The target is a bacterial lipocalin-like domain-containing protein, or possibly one domain of it.

Target sequence: MAAFEGYWRIVWMEAWDEDFIDLVQPGYFRFTDDSGEFAFGAVIAEIDARYADNGGRVDFSWQGSDEGDDVSGRGGLSLTGRNTAEGRLFIHLGDDSAIRLERQAC

The binder is a helical minibinder of 75 residues, starting as: ETPAERSARLSRIFDKAAAEYRRLMAMQRAGEGDPADVARQLRQARRLMTSILGVLRSSGDFEAYDHHLRIFESL

The two are predicted to dock like this:
């Protein structure tokens, strides 16, 4: 079951406004199998994903770069509809934020 | 987005964050608001400014980088 498969726009974060989310590029998540990536602000990261709840929940760890600095963390998302999801992203030893996503056709 | 448009957008965002940082510092000095929330917002404003500085430097926009770095150092 590939309910999270594809490209998801970050439409809101608790900790950051649109100027930050889309600082370098439109903020997004993308899931492919047990992998993925996301970007927001100057962060670009790779995702290691694990699915639960018949594909309606993903828990993940991530690692990446924030303008040359190594960053990492974890997070989780639950589907709130076929094309909507919400959850929380955690930066290791840093801030955390609720997030909301909307699936987009690429 | 052209390089000039990107530089203008980043500069606008930086200037807004710097103004917010100064406002939050004044709130902190006055003891206004929840201290933990004010401290968090200060960190977030600084992070946004340093992220923009990094983007300006890596994109080779050194004039804008130097200009905003001096503002940042004055905060």
């Amino acid at each position: 079951m590939a309910a999270f498969e594809g490209y998801w726009r970050i439409v809101w974060m608790e900790a950051w406004d649109e100027d930050f989310i889309d600082l370098v590029q439109p903020g997004y998540f993308r899931f492919t199998d047990d992998s993925g990536e996301f970007a927001f602000g100057a962060v670009i990261a790779e995702i290691d994903a694990r699915y639960a709840d018949n594909g309606g929940r993903v828990d993940f760890s991530w690692q990446g770069s924030d303008e040359g600095d190594d960053v990492s963390g974890r997070g989780g998302l639950s589907l709130t509809g076929r094309n909507t999801a919400e959850g929380r992203l955690f930066i290791h030893l840093g801030d955390d934020s609720a997030i909301r996503l909307e699936r987009q056709a690429c | 987005e052209t390089p000039a448009e990107r530089s203008a957008r980043l500069s606008r965002i930086f200037d807004k964050a710097a103004a917010e940082y100064r406002r939050l510092m004044a709130m902190q000095r006055a003891g206004e608001g929840d201290p933990a929330d004010v401290a968090r917002q200060l960190r977030q404003a600084r992070r946004l400014m340093t992220s923009i500085l990094g983007v300006l430097r890596s994109s080779g926009d050194f004039e804008a980088y130097d200009h905003h770095l001096r503002i940042f150092e004055s905060l």

The site on the target combines hydrophobic residues, including Trp16, Phe20 and Leu23, with acidic ones such as Asp17, Asp19, Asp66, Glu67 and Asp95. All structures and binding effects here are computed predictions rather than measurements. Each round changes the running best and is compared with it.

## Round 1

Q: Binder Gly54, in helix 2, grazes target Glu67. What does G54P do?

A: It is predicted to be harmful. Proline rests against Glu67, but contacts shift elsewhere, and binder Arg43 loses its salt bridge to target Asp95. Proline probably distorts the helix.

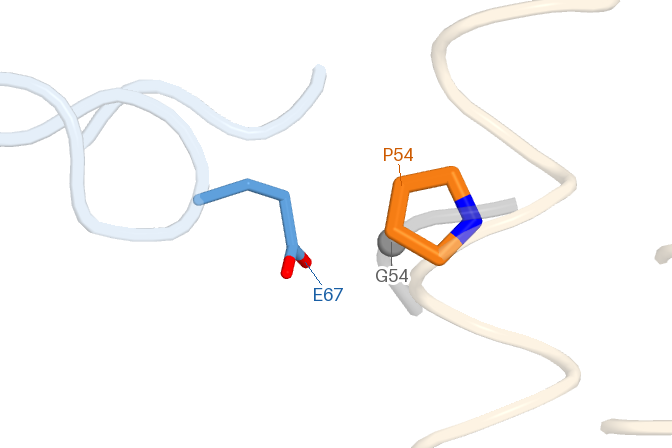
G54P beside target Glu67, with the old side chain gray, the new one orange and target residues blue. Here and below, any dashes link polar atoms that lie close in one sampled model; the text follows the consensus of the predictions, so the two can differ.

## Round 2

Q: Binder Arg29, in helix 1, has no lasting target contact. How does R29D fare?

A: Predicted binding is essentially unchanged, and the substitution is not kept. Aspartate makes no stable contact either, which likely explains why charge reversal is tolerated.

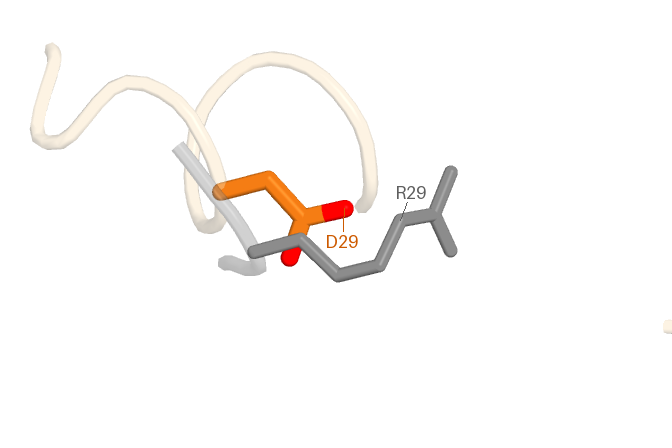
R29D, with no target residue near enough to draw.

## Round 3

Q: Binder Ser51, in helix 2, lightly touches target Phe20, Leu23, Ala42, Asp66 and Glu67. What follows from S51W?

A: The modelled interaction gets much weaker, and the binder cannot be placed reliably. Tryptophan is probably too large for so enclosed a position.

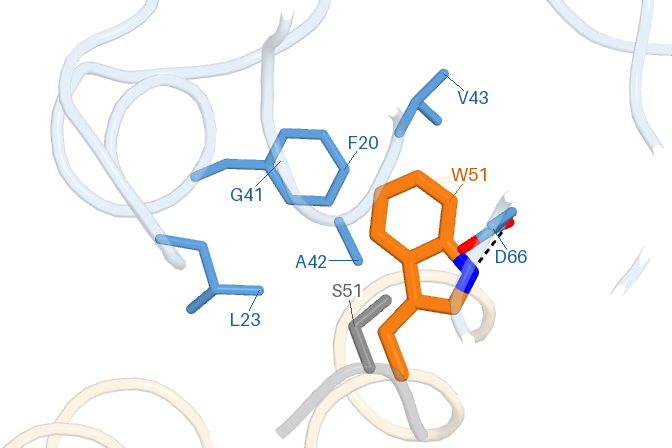
S51W among target Phe20, Leu23, Gly41, Ala42, Val43 and Asp66.

## Round 4

Q: Binder Arg6 has no stable target contact, while Gln44, in helix 2, lies against target Trp16. What about R6K with Q44V?

A: The pair scores far below the running best, with no dependable placement. Branched valine may fit poorly in the helix beside Trp16, but neither substitution is tested alone.

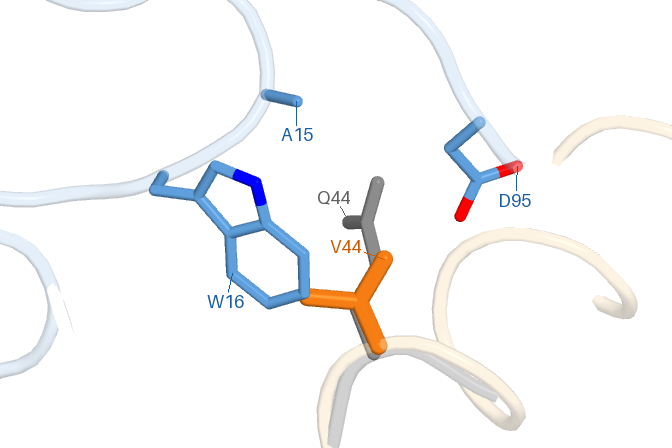
Q44V laid onto the earlier pose, near target Ala15, Trp16 and Asp95.

## Round 5

Q: Binder Ile52, in helix 2, packs against target Leu23. What does I52S change?

A: It is predicted to be harmless, but is not kept. Serine only brushes Leu23, which loses binder Leu48 as a partner and gains Val55. New contacts may offset the lost packing.

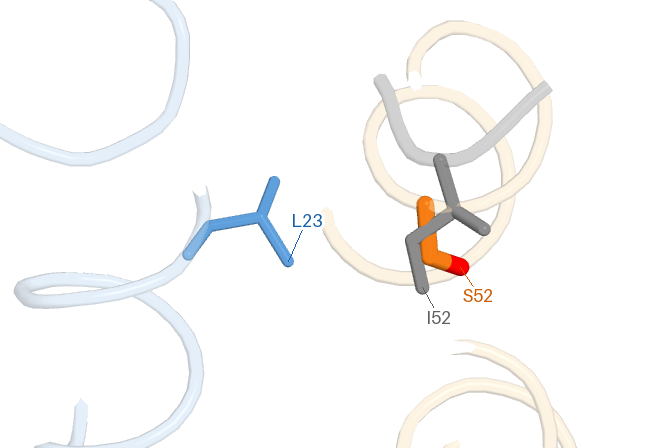
I52S beside target Leu23.

## Round 6

Q: Binder Gln44 and Arg47 both contact target Trp16, and Arg47 forms a salt bridge with target Asp66. How do Q44F and R47L fare together?

A: Predicted binding is greatly reduced, and the binder's position becomes uncertain. Crowding at Trp16, removal of the positive charge, or both could be responsible.

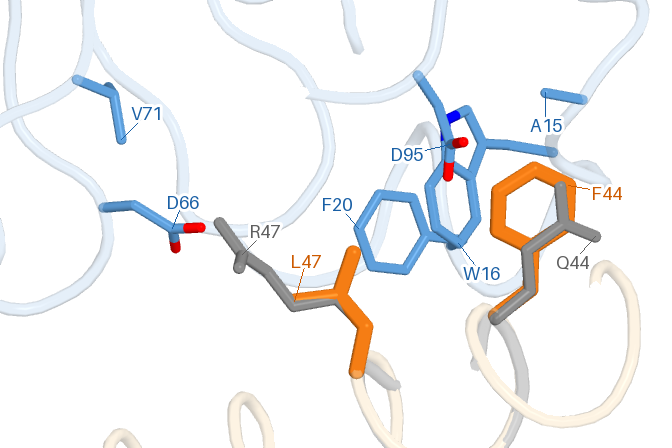
Q44F and R47L laid onto the earlier pose, near target Trp16, Phe20, Asp66 and Asp95.

## Round 7

Q: Binder Gln44 lies against target Trp16. What does Q44A do?

A: Predicted binding is greatly improved, making this the running best. Alanine just touches target Ala15 and Trp16, and binder Arg47 gains packing against target Phe20. A small, helix-favoring residue may let helix 2 settle more comfortably.

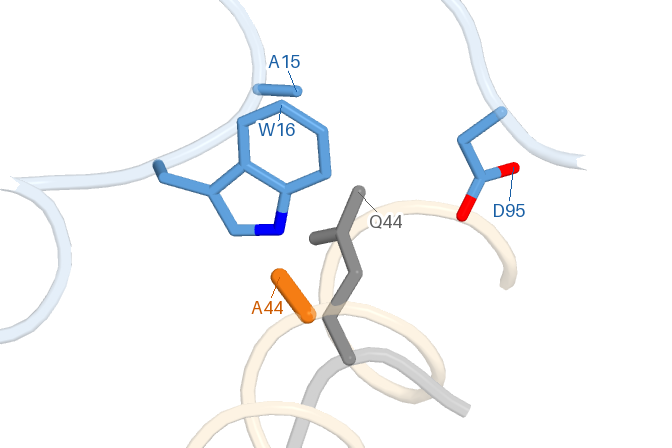
Q44A near target Ala15, Trp16 and Asp95.

## Round 8

Q: Binder Arg9, in helix 1, hydrogen-bonds to the backbone of target Leu23. What follows from R9Y?

A: The modelled interaction gets much weaker. Tyrosine leans on Leu23 without that bond, and the binder sits differently, suggesting that arginine helps set its orientation.

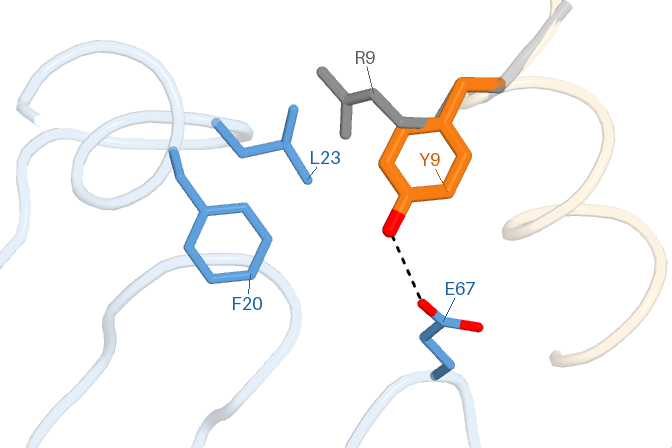
R9Y with the old binder laid onto the new pose, near target Phe20, Leu23 and Glu67.

## Round 9

Q: Binder Arg47 contacts target Phe20 and pairs with target Asp66. How does R47V compare?

A: It scores below the running best. Valine keeps the Phe20 contact but cannot form the salt bridge, so positive charge appears to matter here.

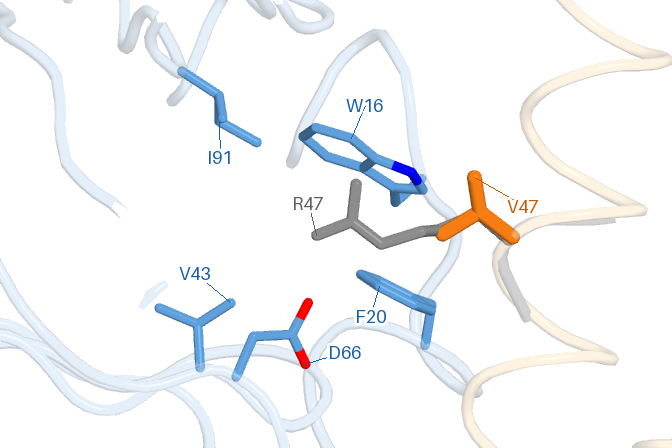
R47V among target Trp16, Phe20, Val43, Asp66 and Ile91.

## Round 10

Q: In binder helix 2, Arg43 pairs with target Asp95, and Val55 skims target Val24, Ala42 and Glu67. What do R43K and V55M do?

A: Together they are predicted to be very harmful, leaving no reliable binding arrangement. Lysine's shorter reach or methionine's extra length could be the cause.

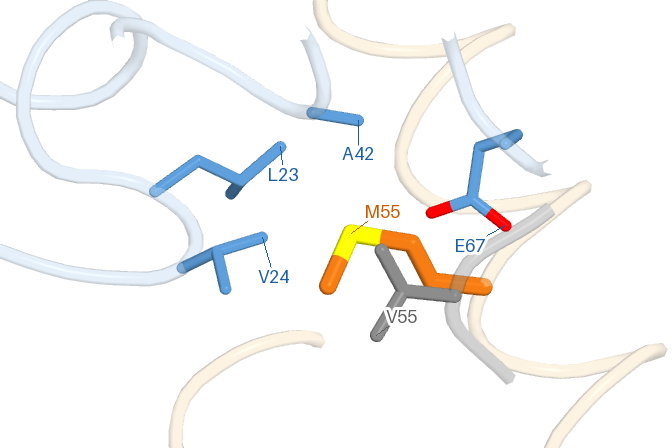
V55M near target Leu23, Val24, Ala42 and Glu67.

## Round 11

Q: Binder Thr50, in helix 2, makes no consistent target contact. What about T50S?

A: Predicted binding is reduced. Serine also has no steady partner, and binder Arg47 gains packing against target Trp16. The contacts do not explain the decline.

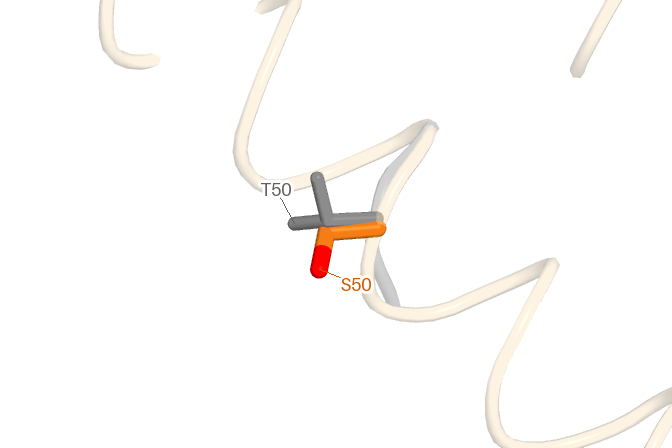
T50S, with no target residue close enough to show.

## Round 12

Q: Binder Val55 lightly touches target Val24, Ala42 and Glu67. How does V55N fare?

A: It scores far below the running best, and no trustworthy pose emerges. A polar amide probably suits this partly hydrophobic patch poorly.

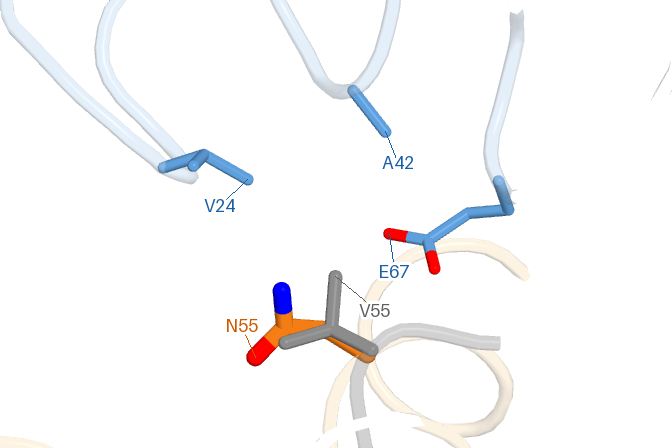
V55N near target Val24, Ala42 and Glu67.

## Round 13

Q: Binder Thr50 lacks a steady target contact, and Ser51 grazes target Phe20, Leu23 and Glu67. What happens with T50N and S51D?

A: The modelled interaction gets weaker. Asp51 packs against target Phe20 and Ala42 and hydrogen-bonds to the Ala42 backbone, but lies near target Asp66. Charge repulsion may outweigh the gains, though T50N could also contribute.

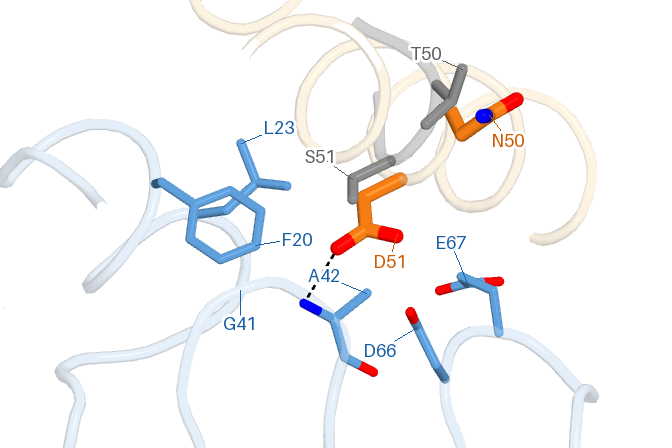
S51D and T50N, with target Phe20, Leu23, Ala42, Asp66 and Glu67.

## Round 14

Q: Binder Ile52 rests against target Leu23. What does I52V do?

A: It is predicted to be helpful and joins Q44A in the running best. Valine touches Leu23 only lightly. Since serine earlier brings no gain, the benefit may lie in trimming bulk while staying hydrophobic.

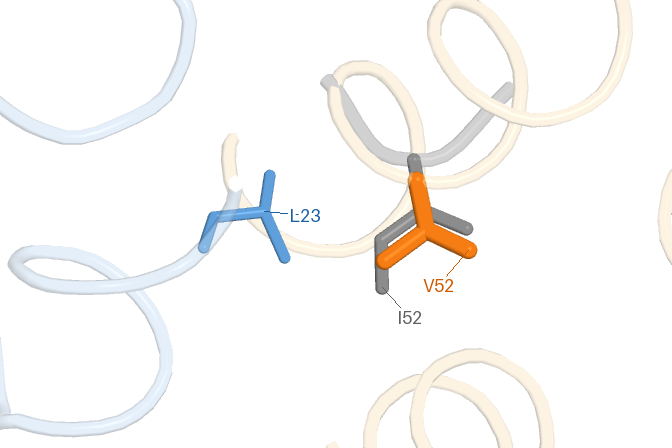
I52V beside target Leu23.

## Round 15

Q: Binder Glu20, in helix 1, has no stable target contact, while Leu48, in helix 2, packs against target Asp19 and Phe20. What about E20K with L48A?

A: Predicted binding is improved, and both are carried forward. Ala48 still meets target Phe20, which gains binder Ile13 as a partner and loses Arg47. Binder Lys16 adds a salt bridge to target Asp17, and the binder's Ala44 backbone hydrogen-bonds to target Trp16.

Alanine may allow a closer fit, while binder Lys20, though without a steady contact, may complement the site's negative charge. Neither can be credited alone.

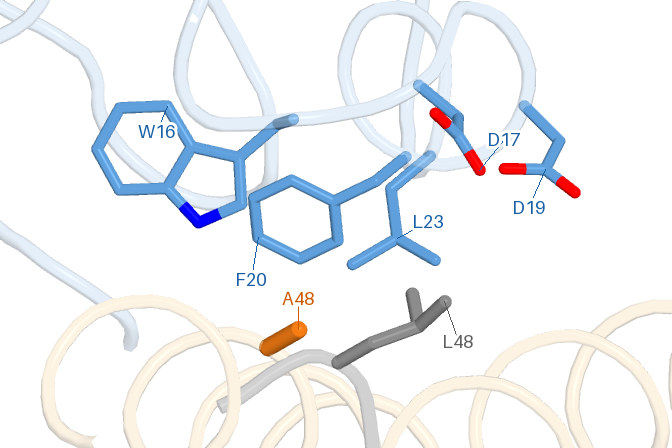
L48A near target Trp16, Asp17, Asp19, Phe20 and Leu23.

## Round 16

Q: Binder Arg43 pairs with target Asp95, and Ala48 sits against target Phe20. How do R43K and A48K fare?

A: Predicted binding is sharply reduced. Lys43 keeps its salt bridge, and Lys48 retains Phe20 while pairing with target Asp17. However, the contacts just gained by binder Ile13, Lys16 and Ala44 disappear, perhaps because Lys48 props the surfaces apart.

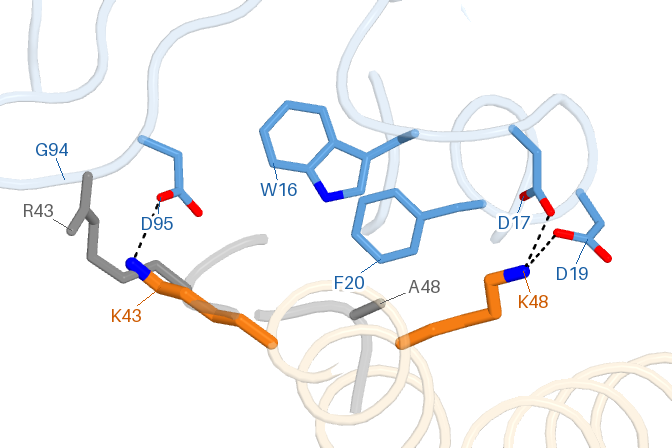
A48K and R43K, with target Trp16, Asp17, Asp19, Phe20 and Asp95.

## Round 17

Q: Binder Ile13, in helix 1, packs against target Asp19, Phe20 and Leu23. What follows from I13W?

A: The modelled interaction gets far weaker, with no well-defined placement. The large ring probably overfills a space that isoleucine fits.

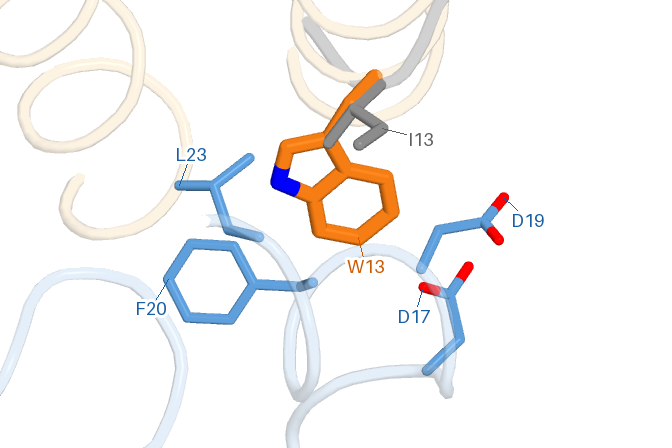
I13W near target Asp17, Asp19, Phe20 and Leu23.

## Round 18

Q: Binder Ala48 contacts target Phe20. What does A48K do alone?

A: It is predicted to be harmful. Lysine lies along target Trp16 and Phe20 and pairs with Asp17 and Asp19, yet binder Ile13 loses Phe20 and binder Val55 loses target Leu23. The salt bridges apparently do not repay the disturbed packing. The larger drop in round 16 suggests that R43K adds a cost there.

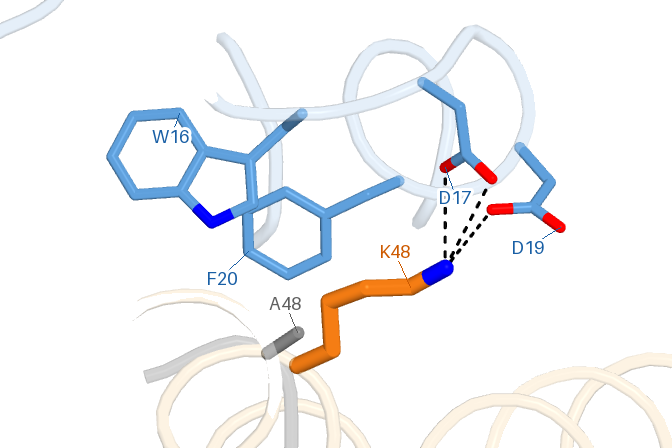
A48K among target Trp16, Asp17, Asp19 and Phe20.

## Round 19

Q: With binder Ala48 against target Phe20, how does A48W compare?

A: It scores far below the running best. Tryptophan contacts target Trp16, Asp17 and Phe20, but binder Ile13 again loses Phe20. Bulk here seems to obstruct helix 1's packing.

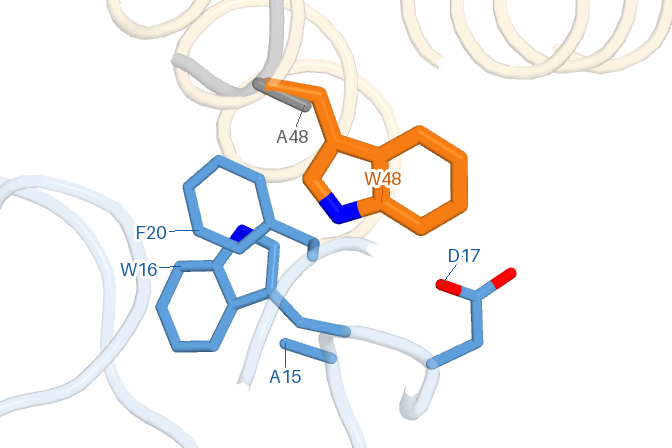
A48W among target Ala15, Trp16, Asp17 and Phe20.

## The resulting design

The overall best carries E20K, Q44A, L48A and I52V. Its predicted binding is greatly improved over the start, and its interface is modelled with confidence.

Final sequence: ETPAERSARLSRIFDKAAAKYRRLMAMQRAGEGDPADVARQLRAARRAMTSVLGVLRSSGDFEAYDHHLRIFESL

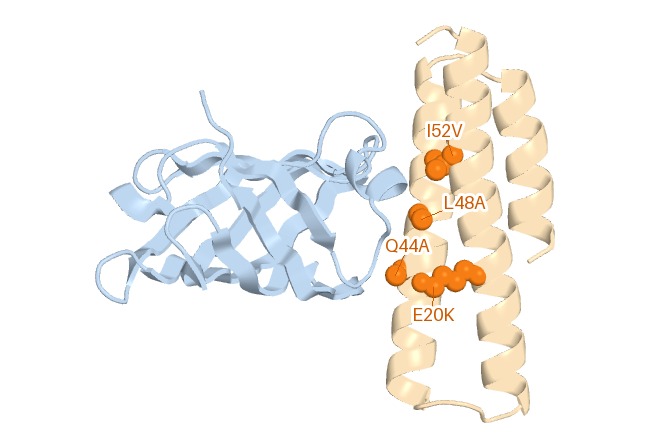
The final complex, with the target pale blue, the binder pale orange and side chains that differ from the start as orange spheres.

The predictions favor compact side chains where helix 2 meets the target's hydrophobic residues: binder Ala44 against target Trp16, Ala48 and Ser51 against target Phe20, and Val52 and Val55 against target Leu23. From helix 1, the aliphatic Leu10 and Ile13 also cover Leu23, with Ile13 reaching target Asp19 and Phe20.

Around this core, the predictions favor positive charges and hydrogen-bond donors. Binder Lys16 pairs with target Asp17 and Asp19, Arg43 with target Asp95, and Arg47 with target Asp66 and Asp95. Binder Arg9 bonds to the target's Leu23 backbone, Ser51 to target Asp66, and Ser58 to target Glu67.

They disfavor bulky replacements at binder positions 13, 48 and 51, proline at 54, asparagine at 55, serine at 50, and giving up the polar contacts of Arg9 or Arg47. An acid facing target Asp66 is also suspect, although it is tested only in a pair. Overall, the modelled site appears to reward a close fit more than extra contacts from larger side chains.